# Design review: a minibinder for a DUF2513 domain

The starting design was a helical, 63-residue minibinder against a DUF2513 domain-containing protein from Agrobacterium. All structures and binding outcomes here were computed, not measured.

Target sequence: MRRDMDLIRALLLRFEKLHQTIGTILFELDDKDLQFEDYDPLVVAAHIRLMAEGRLIDAKVTGQGATMLNGITWAGHDFLDSVRDDRIWAKTKEGLHEAGGFTLDLAKALAKGLLKKQLENLTGVSIDI

Starting binder: MSEEQLLEKARRLYEVGEIYMDTLEPLERLIEKYGEIFGEELREIKKNFKRVFRRLFDEIANQ

The binder lay across the target's strands and neighbouring loops. Its Y14, E18 and M21 covered target M68, while E18 formed a salt bridge with target K60. Binder E25 and E28 hydrogen-bonded to the target's T62–Q64 turn. On another strand, binder Y20 and F57 rested against target L26, and binder K50 paired with target E28. Below, residues belong to the binder unless marked as the target's.

## The target's K60–M68 face and turn

Once E18P, E25D, E28R and F57M were introduced, predicted binding became far looser. No reliable pose emerged. Proline probably disturbed the helix while removing the salt bridge to target K60, and arginine could not accept the hydrogen bonds that suited glutamate at the turn.

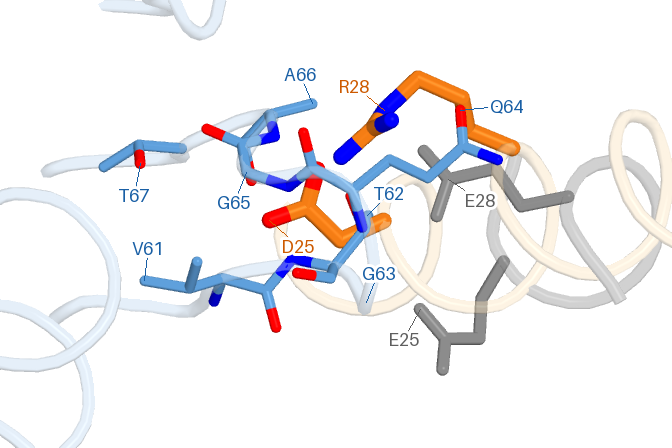
E28R and E25D overlaid on the earlier pose beside target V61–T67, with old side chains gray, new ones orange and target residues blue. Each close-up shows one of several predicted models, with close polar atoms joined by dashes; the text goes by what most predictions agree on, which may be fewer bonds.

With Y14R, G17P and E18D, the binder was expected to bind far less avidly. Y14 had lain against target M68 and N70, but the variant could not be placed. A mid-helix proline, the lost ring and a shorter reach toward target K60 were all plausible causes.

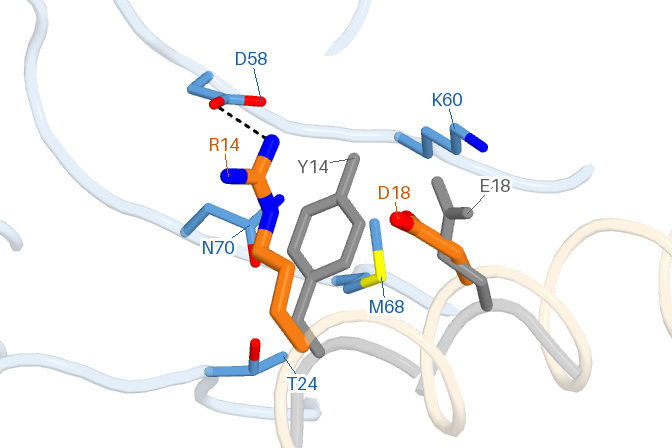
Y14R and E18D beside target T24, D58, K60, M68 and N70.

A10Q, E18N, M21V and R54L raised predicted affinity, and this variant became the current lead. N18 hydrogen-bonded to target K60, while D22 took over the salt bridge. V21 covered less than methionine had but still met target K60 and M68, and Q10 only grazed the loop where alanine had packed. L54 traded a backbone hydrogen bond for packing against target L26 and E28. No substitution could be credited alone.

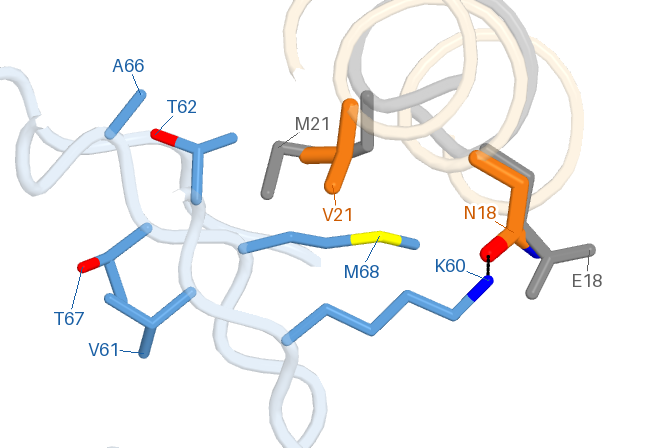
M21V and E18N beside target K60, T62 and M68.

The binder with K9Q, L13E and E28D was a far weaker predicted hit than the current lead, with no dependable pose. K9 and L13 had offered little contact, whereas binder E28 had hydrogen-bonded to target T62 and the backbone of target G63 and Q64. Aspartate may have been too short to do the same.

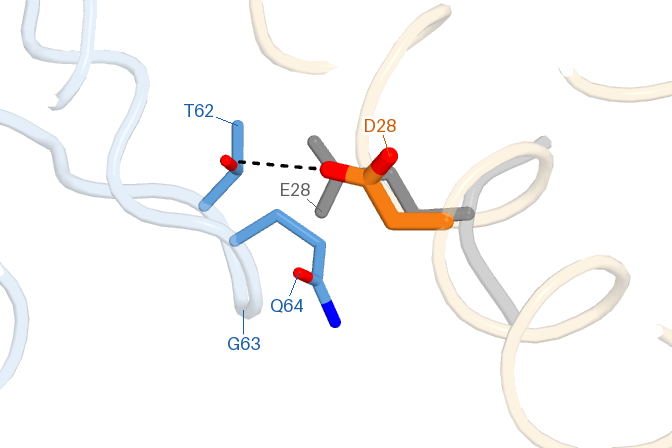
Binder E28D beside target T62, G63 and Q64.

V21I, V52D, L54R and F57W left the modelled interface about as strong and were not kept. I21 additionally reached target T62 and A66, W57 preserved the packing on target T24 and L26, and F53 gained contact with target L26. R54 lost leucine's contacts, and D52 stayed off the interface. Gains and losses may have cancelled.

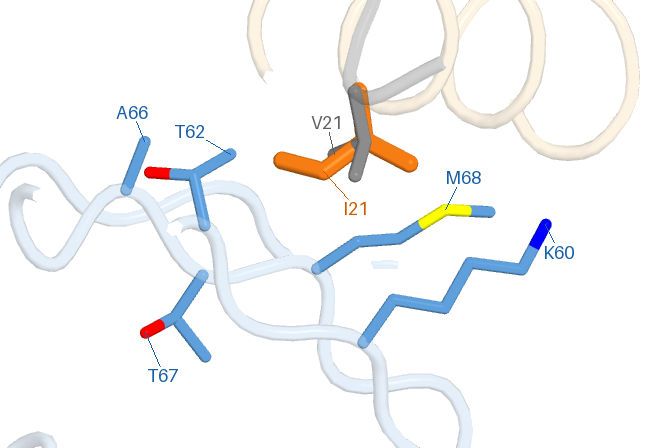
V21I beside target K60, T62, A66 and M68.

G17M, V21I and F57G seemed to hurt predicted binding badly, leaving the pose uncertain. Since I21 had just been tolerated, suspicion fell on the others: methionine might have crowded target L26 and M68, and G57 removed a packing ring.

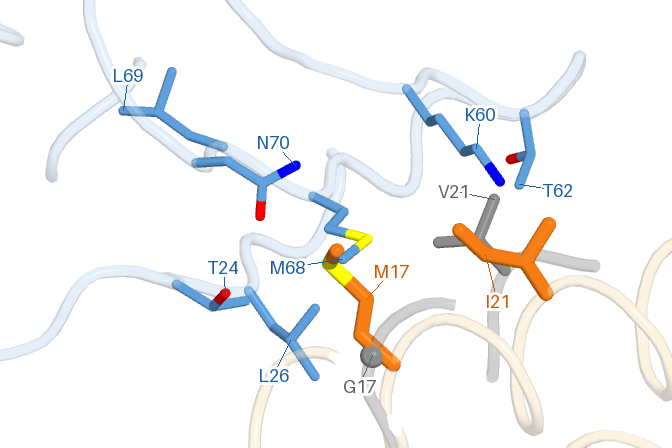
V21I and G17M overlaid on the earlier pose near target L26, K60 and M68.

Once N18W, V21Y and L54Y were in place, the binder was predicted to hold far more loosely. No pose was convincing. Bulky rings may not have fitted where smaller side chains had met target K60, M68 and L26.

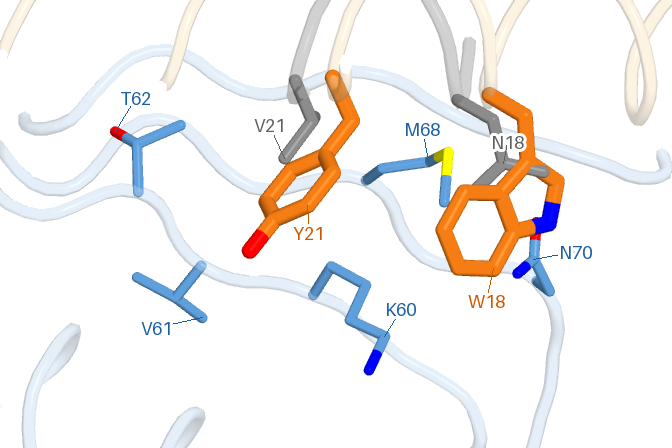
V21Y and N18W beside target K60, T62, M68 and N70.

## The charged contacts and the periphery

With Y20D, D22E, K50E and L54K, the binder was expected to bind far less avidly and found no settled position. Y20 and K50 had both made polar contacts with target E28, so acids at these positions probably repelled it. The tyrosine and leucine that had covered target L26 were also gone.

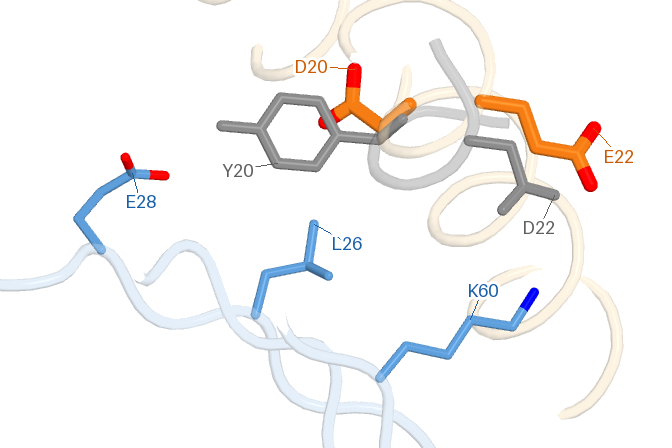
Y20D and D22E overlaid on the earlier pose near target L26, E28 and K60.

V16L, E40K and F53M moved predicted affinity up and were carried into the current lead. None of these positions touched the target steadily before or after, and L24 lost its packing against target T62. The contacts did not explain the gain.

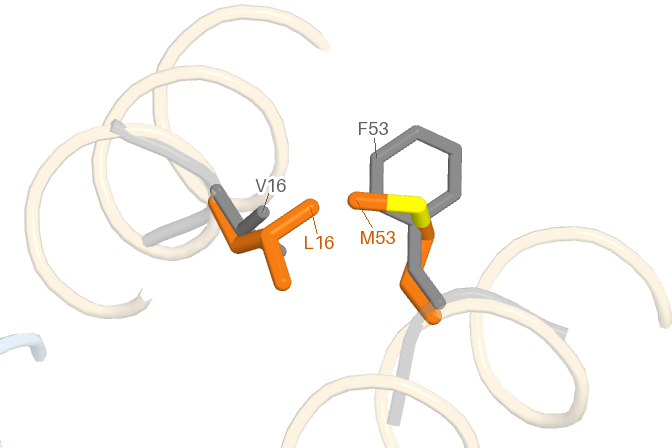
V16L and F53M, with no target residue near enough to draw.

The binder carrying E44R, K46Y and Q63L was a much weaker computed hit than the current lead and lacked a reliable pose. Only K46 had even brushed the target, at its Q64, so the earlier contacts offered no clear cause.

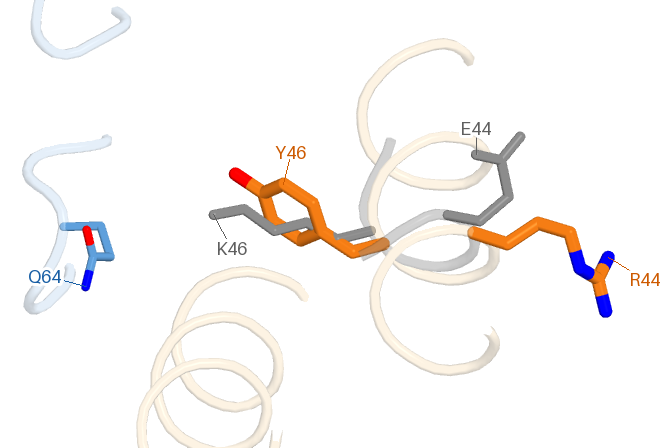
K46Y and E44R overlaid on the earlier pose near target Q64.

## The target's T24–E28 stretch and T62 region

The model indicated that G17D, V21Y, E25T and F57M greatly weakened the interface. With no trustworthy pose, the causes could only be inferred: a charge beside the nonpolar target L26 and M68, excess bulk near target K60, or the missing ring at position 57.

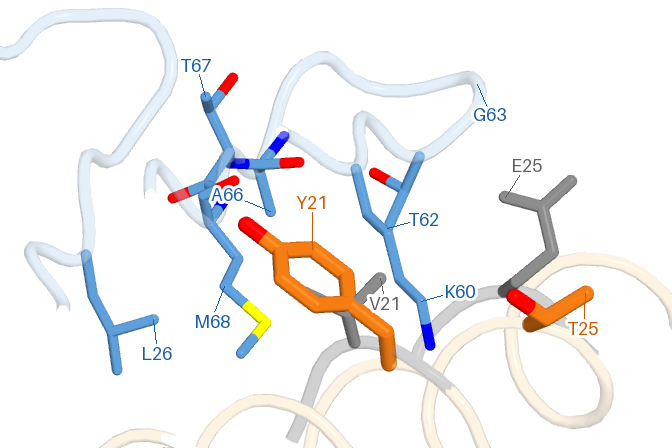
V21Y and E25T overlaid on the earlier pose near target K60, T62, G63 and M68.

K46Y, V52D and F57H appeared to harm predicted binding severely, and the variant could not be placed. Only F57 had made substantial contact, with target T24 and L26. Aspartate might have unsettled the helix, although V52D had been tolerated alongside other substitutions.

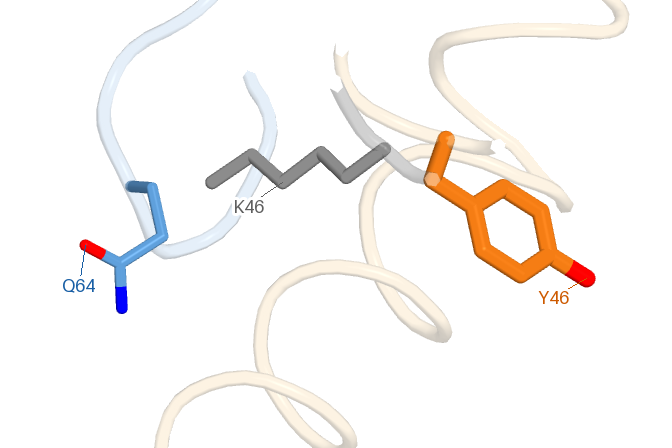
K46Y overlaid on the earlier pose near target Q64.

Once Q10E, L13V, L24E and K46R were made, modelled binding was far looser and the pose unresolved. Q10 had hydrogen-bonded to the backbone of target T21, and L13 had rested on target I22. Both contacts may have suffered, while E24 put another acid near the target's turn.

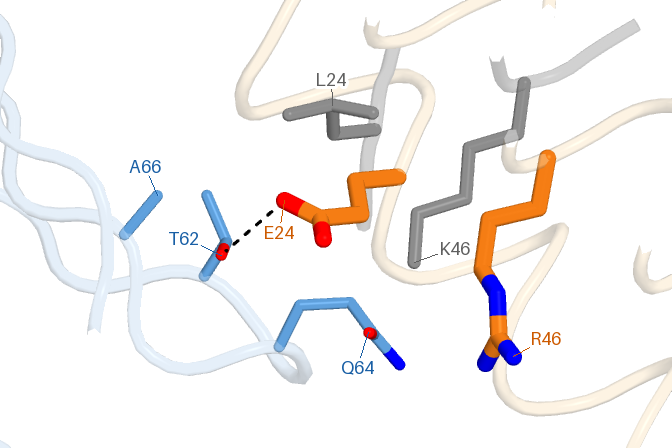
L24E and K46R beside target T62, Q64 and A66.

With E25A, K46Y and F57H, the binder was predicted to bind more avidly, and it became the current lead. H57 hydrogen-bonded to the backbone of target T24 and packed against target I25 and L26, as suits a polar ring beside a strand. A25 lost the bond to target G63 but still met target T62, while Y46 made only glancing contact. Y20 moved its hydrogen bond from target E28 to the backbone of target F27 and reached target A66. K50 added packing against target E28, and D22 lost its salt bridge. K46Y and F57H had fared poorly with V52D in place of E25A, so the outcome depended on their partner substitution.

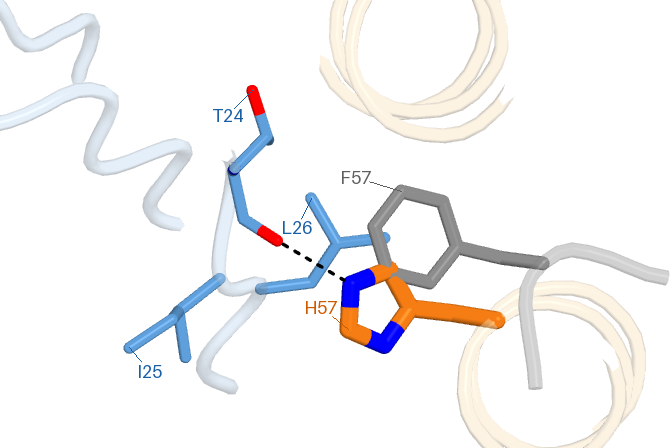
F57H beside target T24, I25 and L26.

N18D, D22Y and E28Q sent predicted affinity sharply down, with no credible pose. Binder E28 had gripped the target's turn, and neutral glutamine may have been a poorer hydrogen-bond acceptor there. The two substitutions near target K60 could also have contributed.

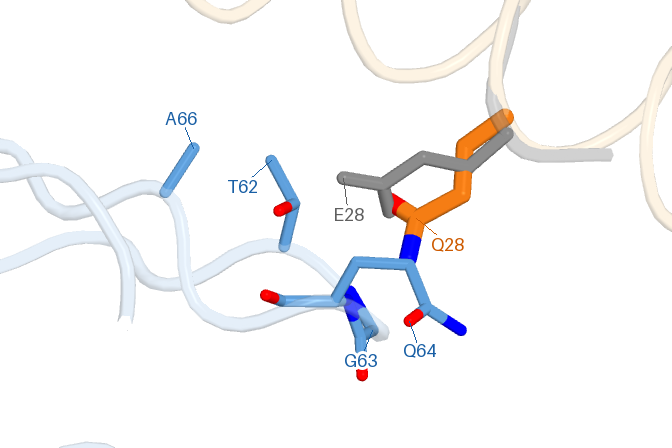
Binder E28Q overlaid on the earlier pose near target T62, G63, Q64 and A66.

The binder with L13G, L24F, E28F and L54E was a far weaker predicted hit than the current lead, and its placement was uncertain. F28 could not hydrogen-bond to the turn, E54 probably faced the like charge of target E28, and glycine may have loosened the helix.

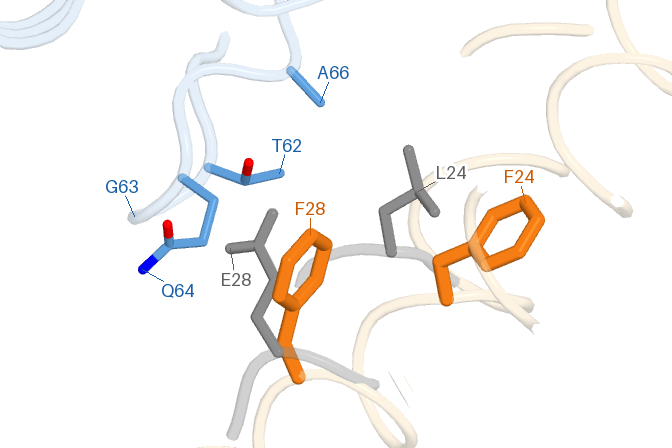
Binder E28F and L24F overlaid on the earlier pose near target T62, G63, Q64 and A66.

According to the model, L13F, L24I and L54F weakened the interface greatly, leaving no clear pose. L13 and L24 had only skimmed the target, whereas L54 had fitted against target L26 and E28. A rigid ring may have suited that spot poorly, consistent with the earlier variant containing L54Y.

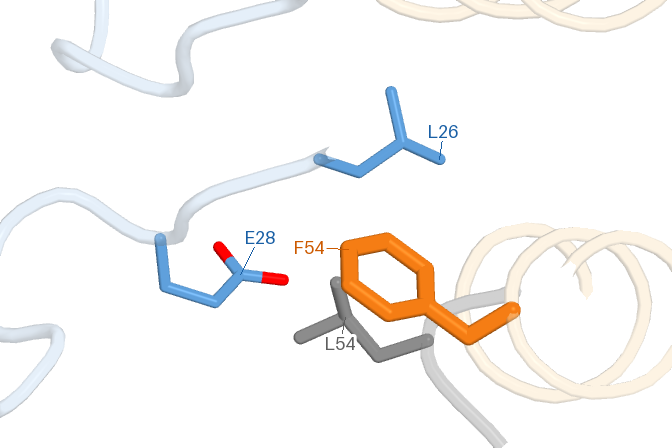
L54F beside target L26 and E28.

## The whole interface

The best design carried A10Q, V16L, E18N, M21V, E25A, E40K, K46Y, F53M, R54L and F57H. It was predicted to bind far better than the start, with a confidently modelled interface.

Final binder: MSEEQLLEKQRRLYELGNIYVDTLAPLERLIEKYGEIFGKELREIYKNFKRVMLRLHDEIANQ

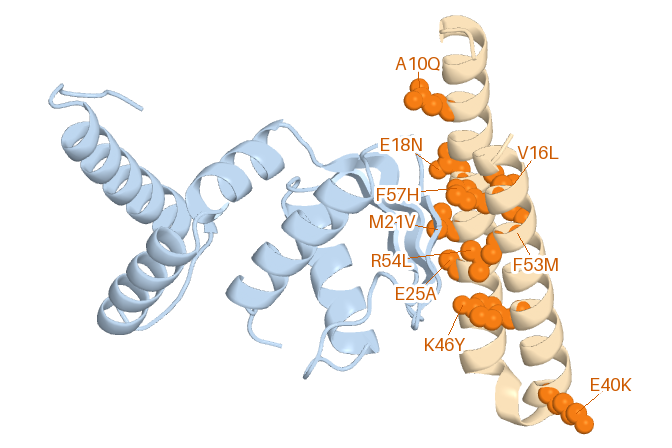
The final complex, with the target pale blue, the binder pale orange and side chains that differ from the start as orange spheres.

The predictions favored glutamate at binder position 28 to hydrogen-bond with the target's turn. Over target K60 and M68, they favored aromatic Y14, polar N18 and a modest aliphatic residue at 21, with glycine retained at 17 and alanine sufficient at 25. Along target T24–E28, they favored rings that both pack and bond to backbone (Y20 and H57), a positive charge at 50 and leucine at 54.

Variants with helix prolines, replacements for G17 or binder E28, aromatics at 21 or 54, or acids facing target E28 all fared poorly. Because substitutions always came in groups, these are patterns to avoid rather than isolated effects.